Q: The target is a putative PadR-family transcriptional regulator from Rickettsiella grylli, possibly just one domain of it, and the binder is a nanobody.

Target: MVMDMQKKKSIKELLLVLVCAHDGKYTWYQLERELEWRGLAGKVKTSDITDILEKDLLITKKIKSNRGPALPVYNITDSGRAKARELVDQYGLECFKIKKQNPDDYEL

Starting binder: QVQLVESGGGLVRTGGSLRLSCAASGSISGLLGRKWYRQAPGLQREWIATIYSNGRTKYASSVEGRFTGSRENEETVYLYLNNLEPEDTAVYYCEVTSVKTGDTYWGQGTQVTVSS

In silico complex, binder last:
Amino acid sequence: MVMDMQKKKSIKELLLVLVCAHDGKYTWYQLERELEWRGLAGKVKTSDITDILEKDLLITKKIKSNRGPALPVYNITDSGRAKARELVDQYGLECFKIKKQNPDDYEL
Amino acid sequence: QVQLVESGGGLVRTGGSLRLSCAASGSISGLLGRKWYRQAPGLQREWIATIYSNGRTKYASSVEGRFTGSRENEETVYLYLNNLEPEDTAVYYCEVTSVKTGDTYWGQGTQVTVSS
Repeated sequence: MVMDMQKKKSIKELLLVLVCAHDGKYTWYQLERELEWRGLAGKVKTSDITDILEKDLLITKKIKSNRGPALPVYNITDSGRAKARELVDQYGLECFKIKKQNPDDYEL
Repeated sequence: QVQLVESGGGLVRTGGSLRLSCAASGSISGLLGRKWYRQAPGLQREWIATIYSNGRTKYASSVEGRFTGSRENEETVYLYLNNLEPEDTAVYYCEVTSVKTGDTYWGQGTQVTVSS
């Protein structure tokens, strides 16, 4: 029997690369929508974003809003950017640029 | 809406130990790591410990080696206070921040009094 040993990406890894590419652009709700647009609806958990925040890979800043309450947006840190570059090197940039993602390529 | 309740404070002699707990209820998904602060009379509130969501801990230098934090689950963390000194007398508070809204929530505090 031949086992497929291909390593799957995590949702956290995708989130980190997305925030790195769009520094300061996303609230939590916009990230959730981004994953929905990519075919990953329901796959993002708040624990994914808390983990990368608590590892100091991202920081937050509240941004004034013309409508509704101020909400935090996610900025990449220097260590977060370094980690994102490692992920792009590991998986190839194209796997993160593709709009439609295959949920089977991701860890649960 | 998140409610935090600290408990476990009390009167203890120098060299004694206490266990504080911080219980969260309400909408508790998406909370950043639980932080502990204390405020002695006439002083500013000071950060003393963080218990992260994954159970990792960080401490202020004033308490490192004497205080230990641990996470029981998503709702409850503990802070073990060992080798207590009169200077540790304070009201101890826990605090969380929502990752979605950035809102910060505080408990009511629990009094720790260390006698000579």

Where is the site?

A: It spans the target's helical residues W28, Y29, T46, I49, T50, L53 and E54, loop residue D56, and strand residues including K62, L71 and Y74. Numbering is sequential along each chain, not by an antibody scheme. Every structure and binding verdict here is computed rather than measured.

Q: What would you expect from a candidate with the binder swaps S29→R in CDR1, and V99→Y and G102→T in CDR3?

A: Weaker binding, probably, with no reliable pose. In the parent sequence, V99 nestles against target T46, I49, T50, L53 and Y74, while the other two only graze the target. Tyrosine may be too large there.

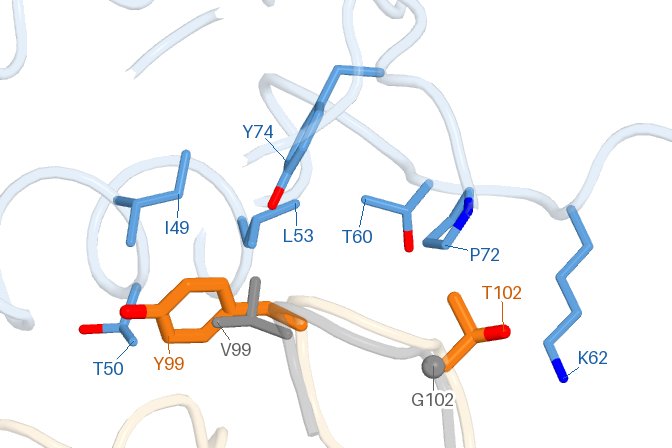
V99→Y and G102→T near target I49, L53, K62 and Y74, with old side chains gray, new ones orange and target residues blue. Each close-up shows one of several predicted models, with close polar atoms joined by dashes; the text follows the consensus of the predictions, so the two can differ.

Q: What do L32→V and G33→A in CDR1 do alongside V99→R?

A: Decline, predicted to be steep, and the pose is uncertain. L32 rests on target T50 and L53, and G33's backbone hydrogen-bonds to target E54. Arginine would also bring charge into valine's largely nonpolar seat.

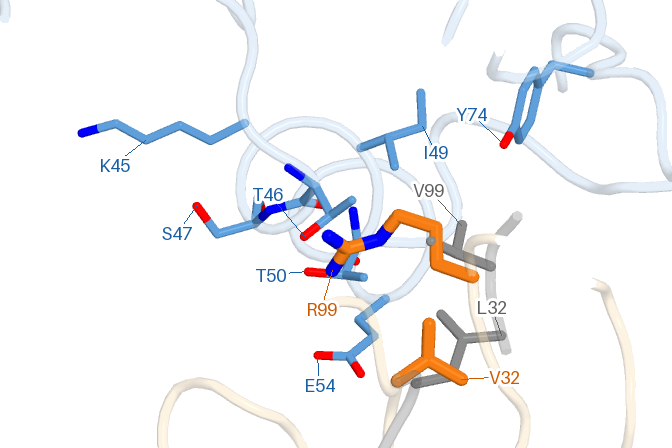
V99→R and L32→V laid onto the parent's pose, near target T46, I49 and T50.

Q: Do G30→T in CDR1, V99→T and T101→F in CDR3 do anything to binding?

A: Yes, they greatly weaken it in the prediction, leaving no dependable pose. G30 has a backbone hydrogen bond to target T46, and T101 only skims the surface. Threonine matches valine's shape, so polarity at 99 or bulk elsewhere could be responsible.

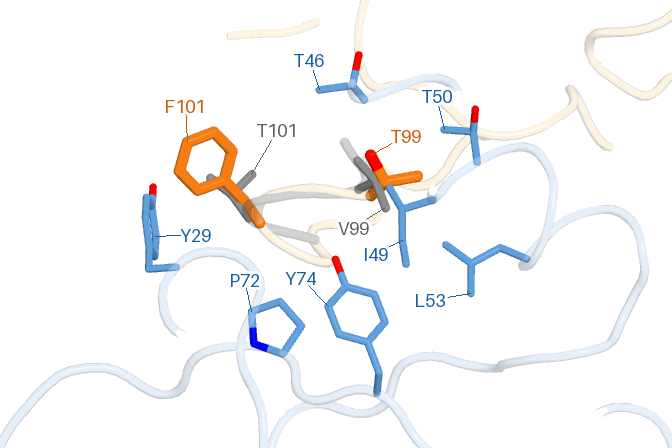
V99→T and T101→F near target Y29, I49 and P72.

Q: Is binding preserved with S53→Q in CDR2, and K100→F and T101→L in CDR3?

A: No, it is predicted to fall sharply, with no settled placement. S53 hydrogen-bonds to target E54, and K100 lies against target W28, Y29 and T46. Longer glutamine and rigid phenylalanine may not reproduce those fits.

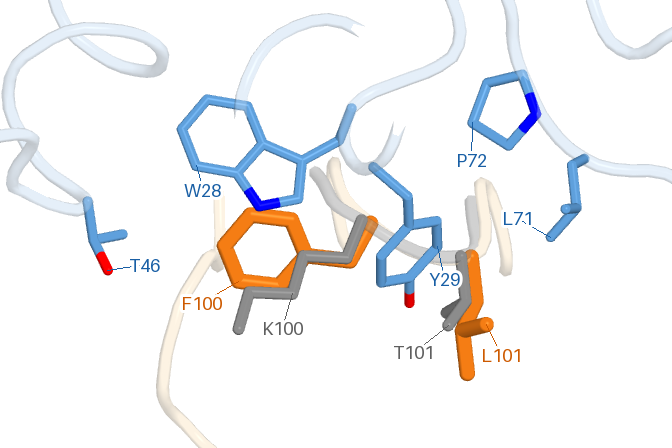
K100→F and T101→L near target W28, Y29 and L71.

Q: Does a candidate with G33→A, S53→R and K100→W bind more or less tightly than the parent?

A: Far less tightly, by prediction, and without a credible pose. Both G33 and S53 hydrogen-bond to target E54. Arginine might complement that acid and tryptophan the target's rings, but all three swaps add bulk.

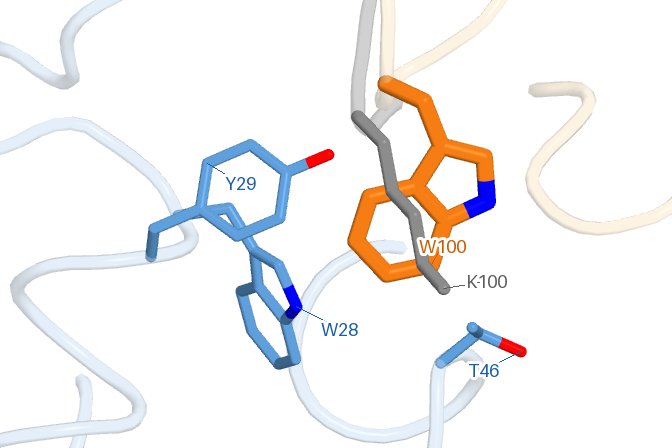
K100→W near target W28, Y29 and T46.

Q: Would S29→E and L31→T in CDR1, with K100→L, mature affinity?

A: No, predicted affinity stays about flat. E29 gains a hydrogen bond to target T46, while position 31 remains peripheral. L100 keeps target W28 and T46 but loses Y29, so lysine's charge seems dispensable. Binder R56 and K58 gain salt bridges to target D56, perhaps offsetting lost backbone bonds from G30 and G33.

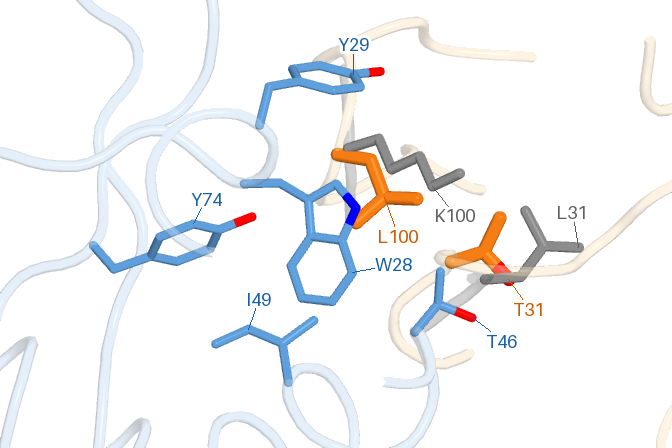
K100→L and L31→T near target W28, Y29 and T46.

Q: What would you expect from S53→T and N54→S in CDR2, with S98→T in CDR3?

A: Stronger binding, probably, so this becomes the parent sequence. T53 retains serine's hydrogen bonds to target E54 and adds packing there and on target T50, plausibly through its methyl group. Binder position 54 stays marginal, and 98 makes no lasting contact. T101 gains target L71, though G30 and V99 lose backbone bonds.

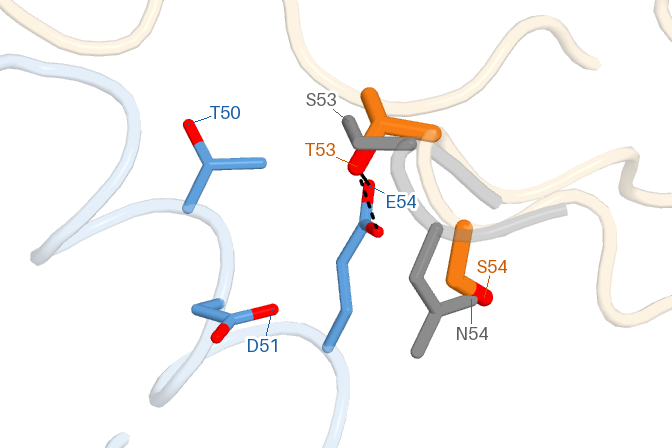
S53→T and N54→S near target T50, D51 and E54.

Q: How would you sum up L32→F, Y52→H in CDR2, and K100→I?

A: A predicted decline. F32 extends from target T50 to L53 and T60, while H52 and I100 keep their predecessors' partners. However, G33 loses its bond to target E54 and V99 leaves target I49, so the larger ring may displace its neighbors.

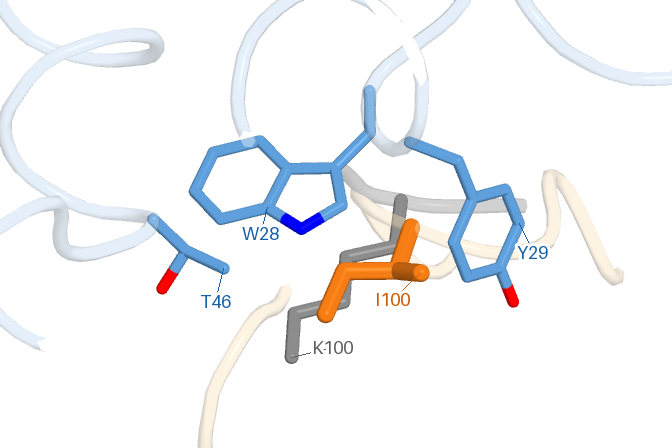
K100→I near target W28, Y29 and T46.

Q: Do G33→R, S54→I and G102→T affect binding?

A: Yes, the model has it much weaker. R33 keeps the backbone bond to target E54, and I54 gains contact there. T102 trades glycine's backbone bond to target K62 for packing on T60 and P72, while binder T101 loses target L71. Replacing the glycines may strain the loops.

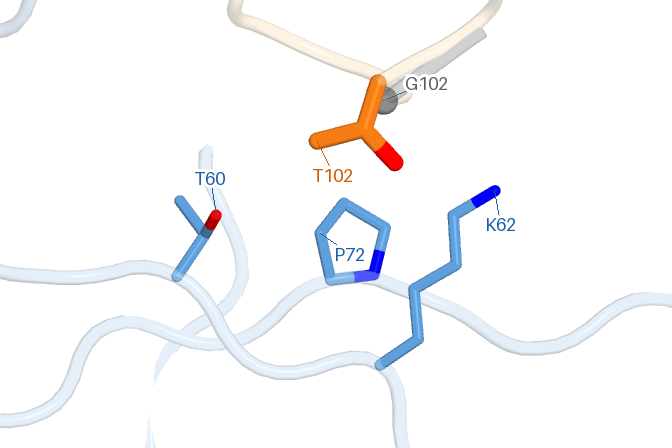
G102→T near target T60, K62 and P72.

Q: Does binding survive G33→N, V99→N and T101→F?

A: No, it is predicted to drop heavily, and the pose is unresolved. The parent's G33 bonds to target E54, V99 touches target I49, and T101 engages target K62 and L71. Polar asparagine seems a poor partner for isoleucine.

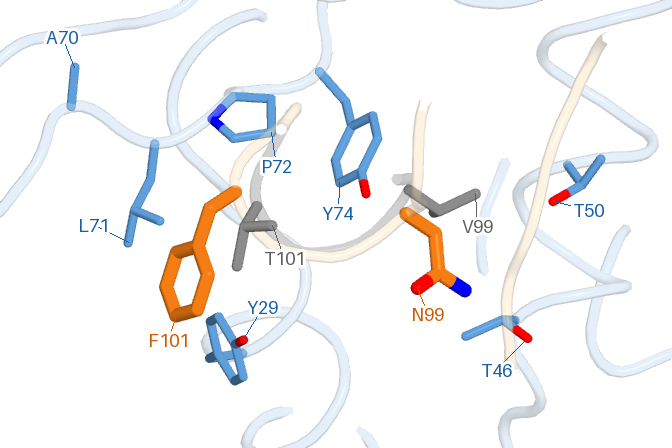
T101→F and V99→N laid onto the parent's pose, near target Y29, T46 and L71.

Q: Is binding tighter or looser with T53→N, V99→M and G102→D?

A: Much looser, as modelled, with no trustworthy pose. Aspartate could pair with target K62, but it replaces the glycine whose backbone bonds there. The swaps also remove the branched side chains touching target T50 and I49.

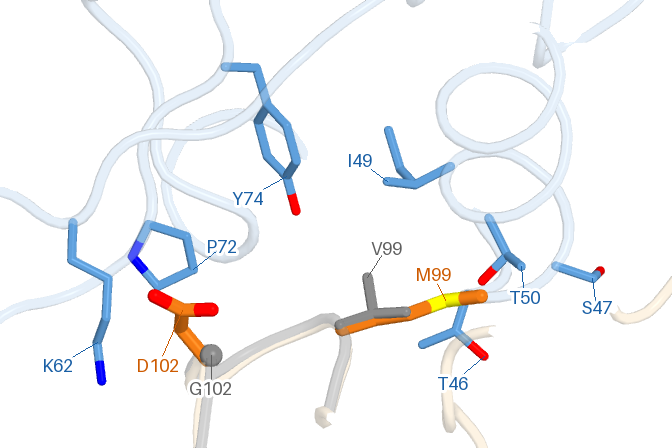
V99→M and G102→D laid onto the parent's pose, near target I49, K62 and Y74.

Q: Are G30→Q, Y52→F and G102→R affinity-maturing?

A: No, they severely erode predicted affinity, and no clear pose emerges. G30 only brushes target T46, and Y52, lying against target E54, loses just a hydroxyl. Arginine beside target K62 could add repulsion to crowding.

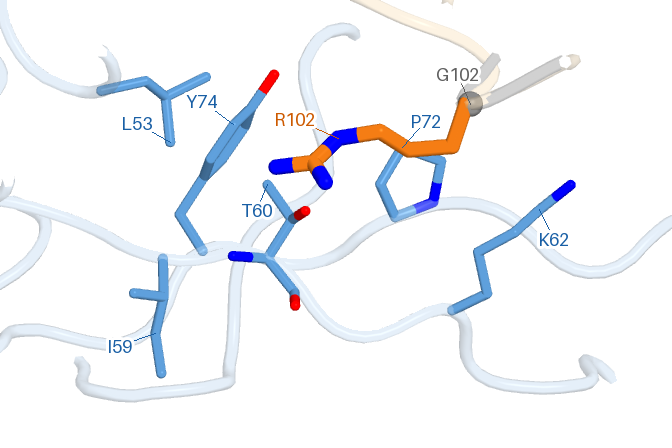
G102→R laid onto the parent's pose, near target T60, K62 and P72.

Q: What should follow from R56→K in CDR2, and K100→S and D103→Q in CDR3?

A: Expect much weaker binding, with the placement in doubt. R56 hydrogen-bonds to target E54's backbone, which lysine may not replicate. Serine lacks K100's reach toward target W28 and Y29, and glutamine cannot form D103's salt bridge with target K62.

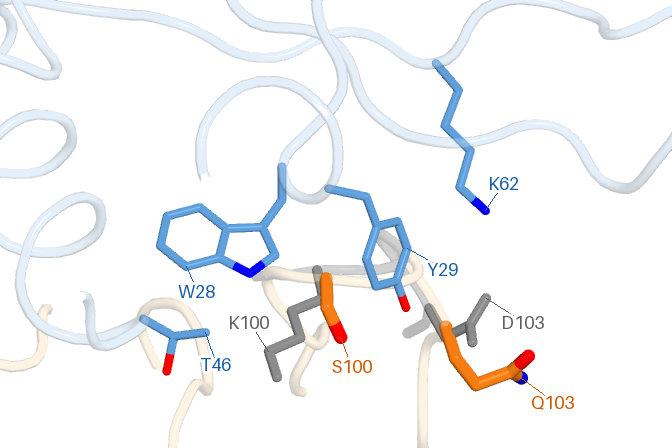
K100→S and D103→Q near target W28, Y29 and K62.

Q: What is the short verdict on Y52→H, T53→I and S54→R?

A: Decline, in the prediction. H52 still touches target E54, and R54 gains a salt bridge to target D51. But I53 keeps only the backbone bond to target E54, losing threonine's side-chain bond and packing. Lost backbone bonds from G33 and T101 may also outweigh the gains.

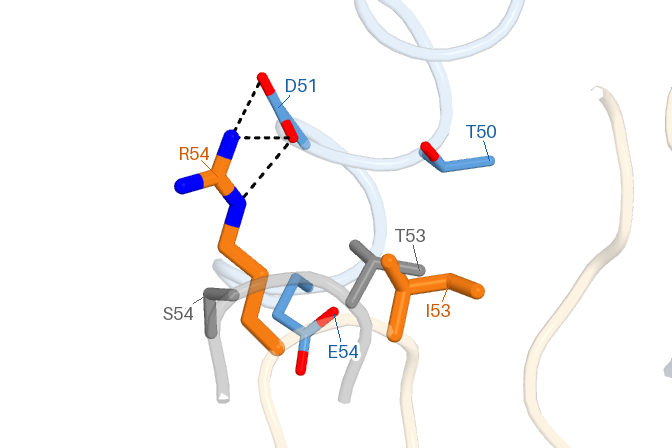
T53→I and S54→R near target T50, D51 and E54.

Q: Do Y52→H, T53→H and T101→L change binding?

A: Yes, they strengthen predicted binding, making this the new parent sequence. H52 stays against target E54, and H53 keeps threonine's packing and backbone bond, though not its side-chain bond. L101 exchanges target K62 and L71 for Y29, whose ring should suit leucine. Binder S54 gains a backbone bond to target E54, and K58 a salt bridge to target D56, while L32 and G33 lose contacts. No single swap can be credited.

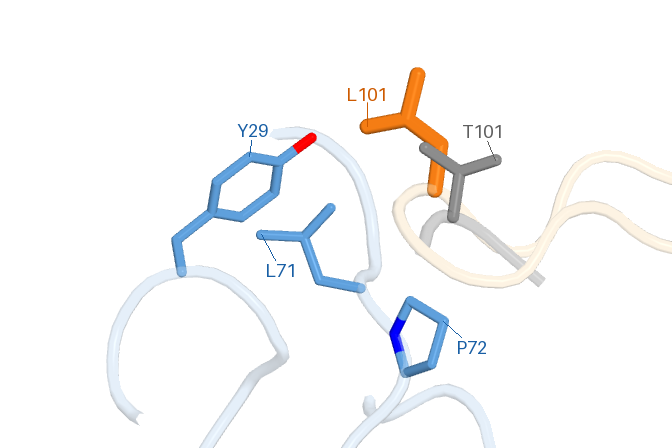
T101→L near target Y29, L71 and P72.

Q: Is binding retained with V99→Y, K100→L and L101→Q?

A: No, it is greatly reduced in the model, with no convincing pose. This CDR3 stretch covers target T46, W28 and Y29. Leucine at 100 appears in an earlier neutral candidate, so suspicion falls more on bulk at 99 or polarity at 101.

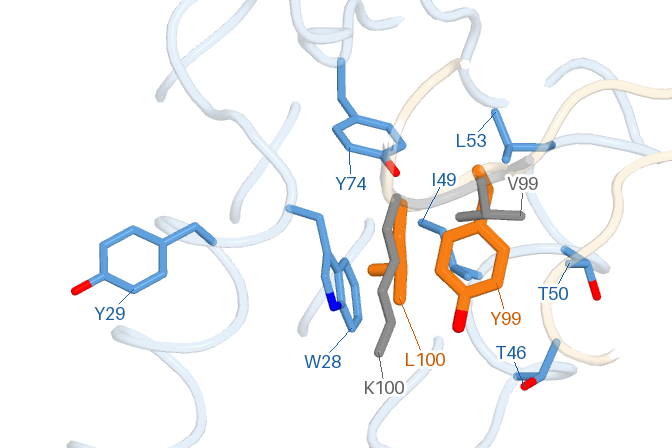
V99→Y and K100→L near target W28, Y29 and T46.

Q: Do R56→S and K58→H in CDR2, with L101→F, tighten or loosen binding?

A: They are predicted to loosen it greatly. The shorter CDR2 side chains lose the hydrogen bond to target E54's backbone and the salt bridge to target D56. F101 adds target L71 to Y29, apparently without compensating.

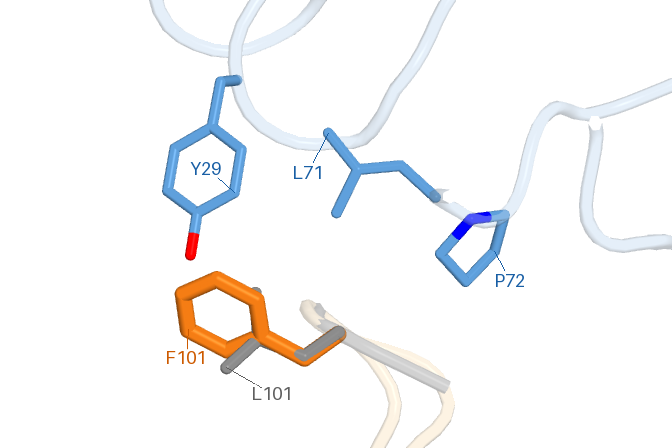
L101→F near target Y29, L71 and P72.

Q: Would G30→N, G33→K and S54→N count as maturation?

A: No, computed affinity erodes sharply. Positions 30 and 33 still only graze the target, and N54 keeps the backbone bond to target E54. H53 loses target T50, and R56 replaces K58 as target D56's partner. These modest shifts hardly explain the drop.

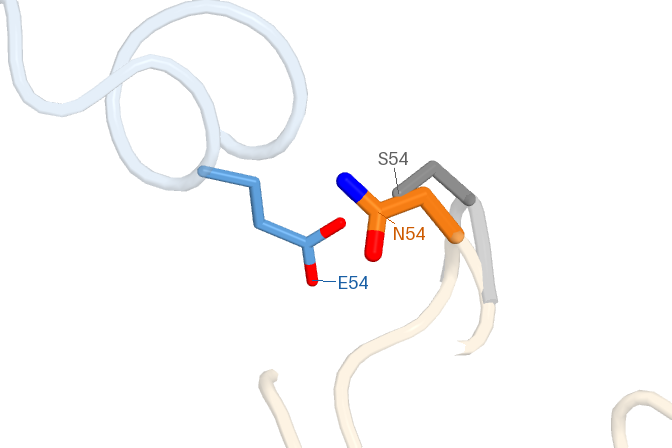
Binder S54→N beside target E54.

Q: What would you expect from G30→A, S54→T and R56→Y?

A: Much weaker binding, likely, with no firm pose. G30 is marginal, whereas S54 and R56 both hydrogen-bond to target E54. Tyrosine also removes a positive charge from beside an acidic patch.

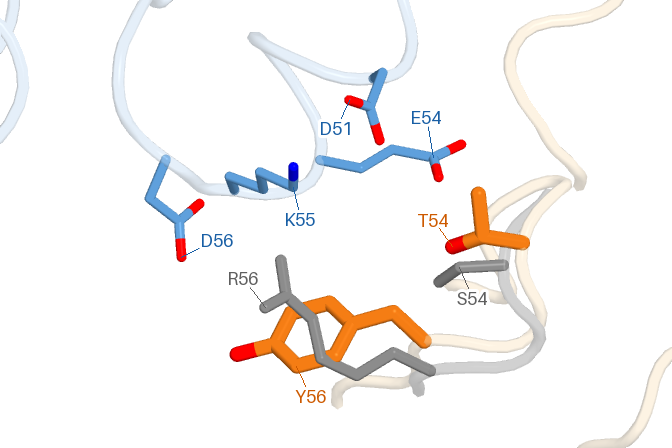
R56→Y and S54→T laid onto the parent's pose, near target D51, E54 and D56.

Q: Which design is best overall?

A: The one carrying Y52→H, S53→H, N54→S, S98→T and T101→L. It is predicted to bind far better than the start, with a moderately confident interface.

Final binder: QVQLVESGGGLVRTGGSLRLSCAASGSISGLLGRKWYRQAPGLQREWIATIHHSGRTKYASSVEGRFTGSRENEETVYLYLNNLEPEDTAVYYCEVTTVKLGDTYWGQGTQVTVSS

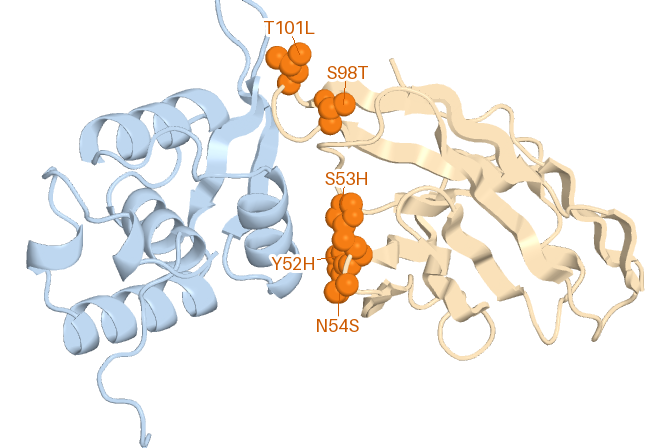
The final complex, with the target pale blue, the binder pale orange and side chains that differ from the start as orange spheres.

Q: What does this target want from a binder?

A: The predictions favor a CDR2 gathered around target E54: rings at 52 and 53, or threonine at 53, a small serine at 54, and long, positive R56 and K58 by target E54 and D56. In CDR3, they favor compact valine at 99 against target T46, a long aliphatic stretch at 100 against target W28 and Y29, and leucine at 101, also against Y29.

They disfavor replacing V99, R56 or the glycines at 30, 33 and 102, and placing aromatics at 100 or 101. Every such candidate is predicted to bind worse, though the swaps always come in groups, so individual blame remains an inference.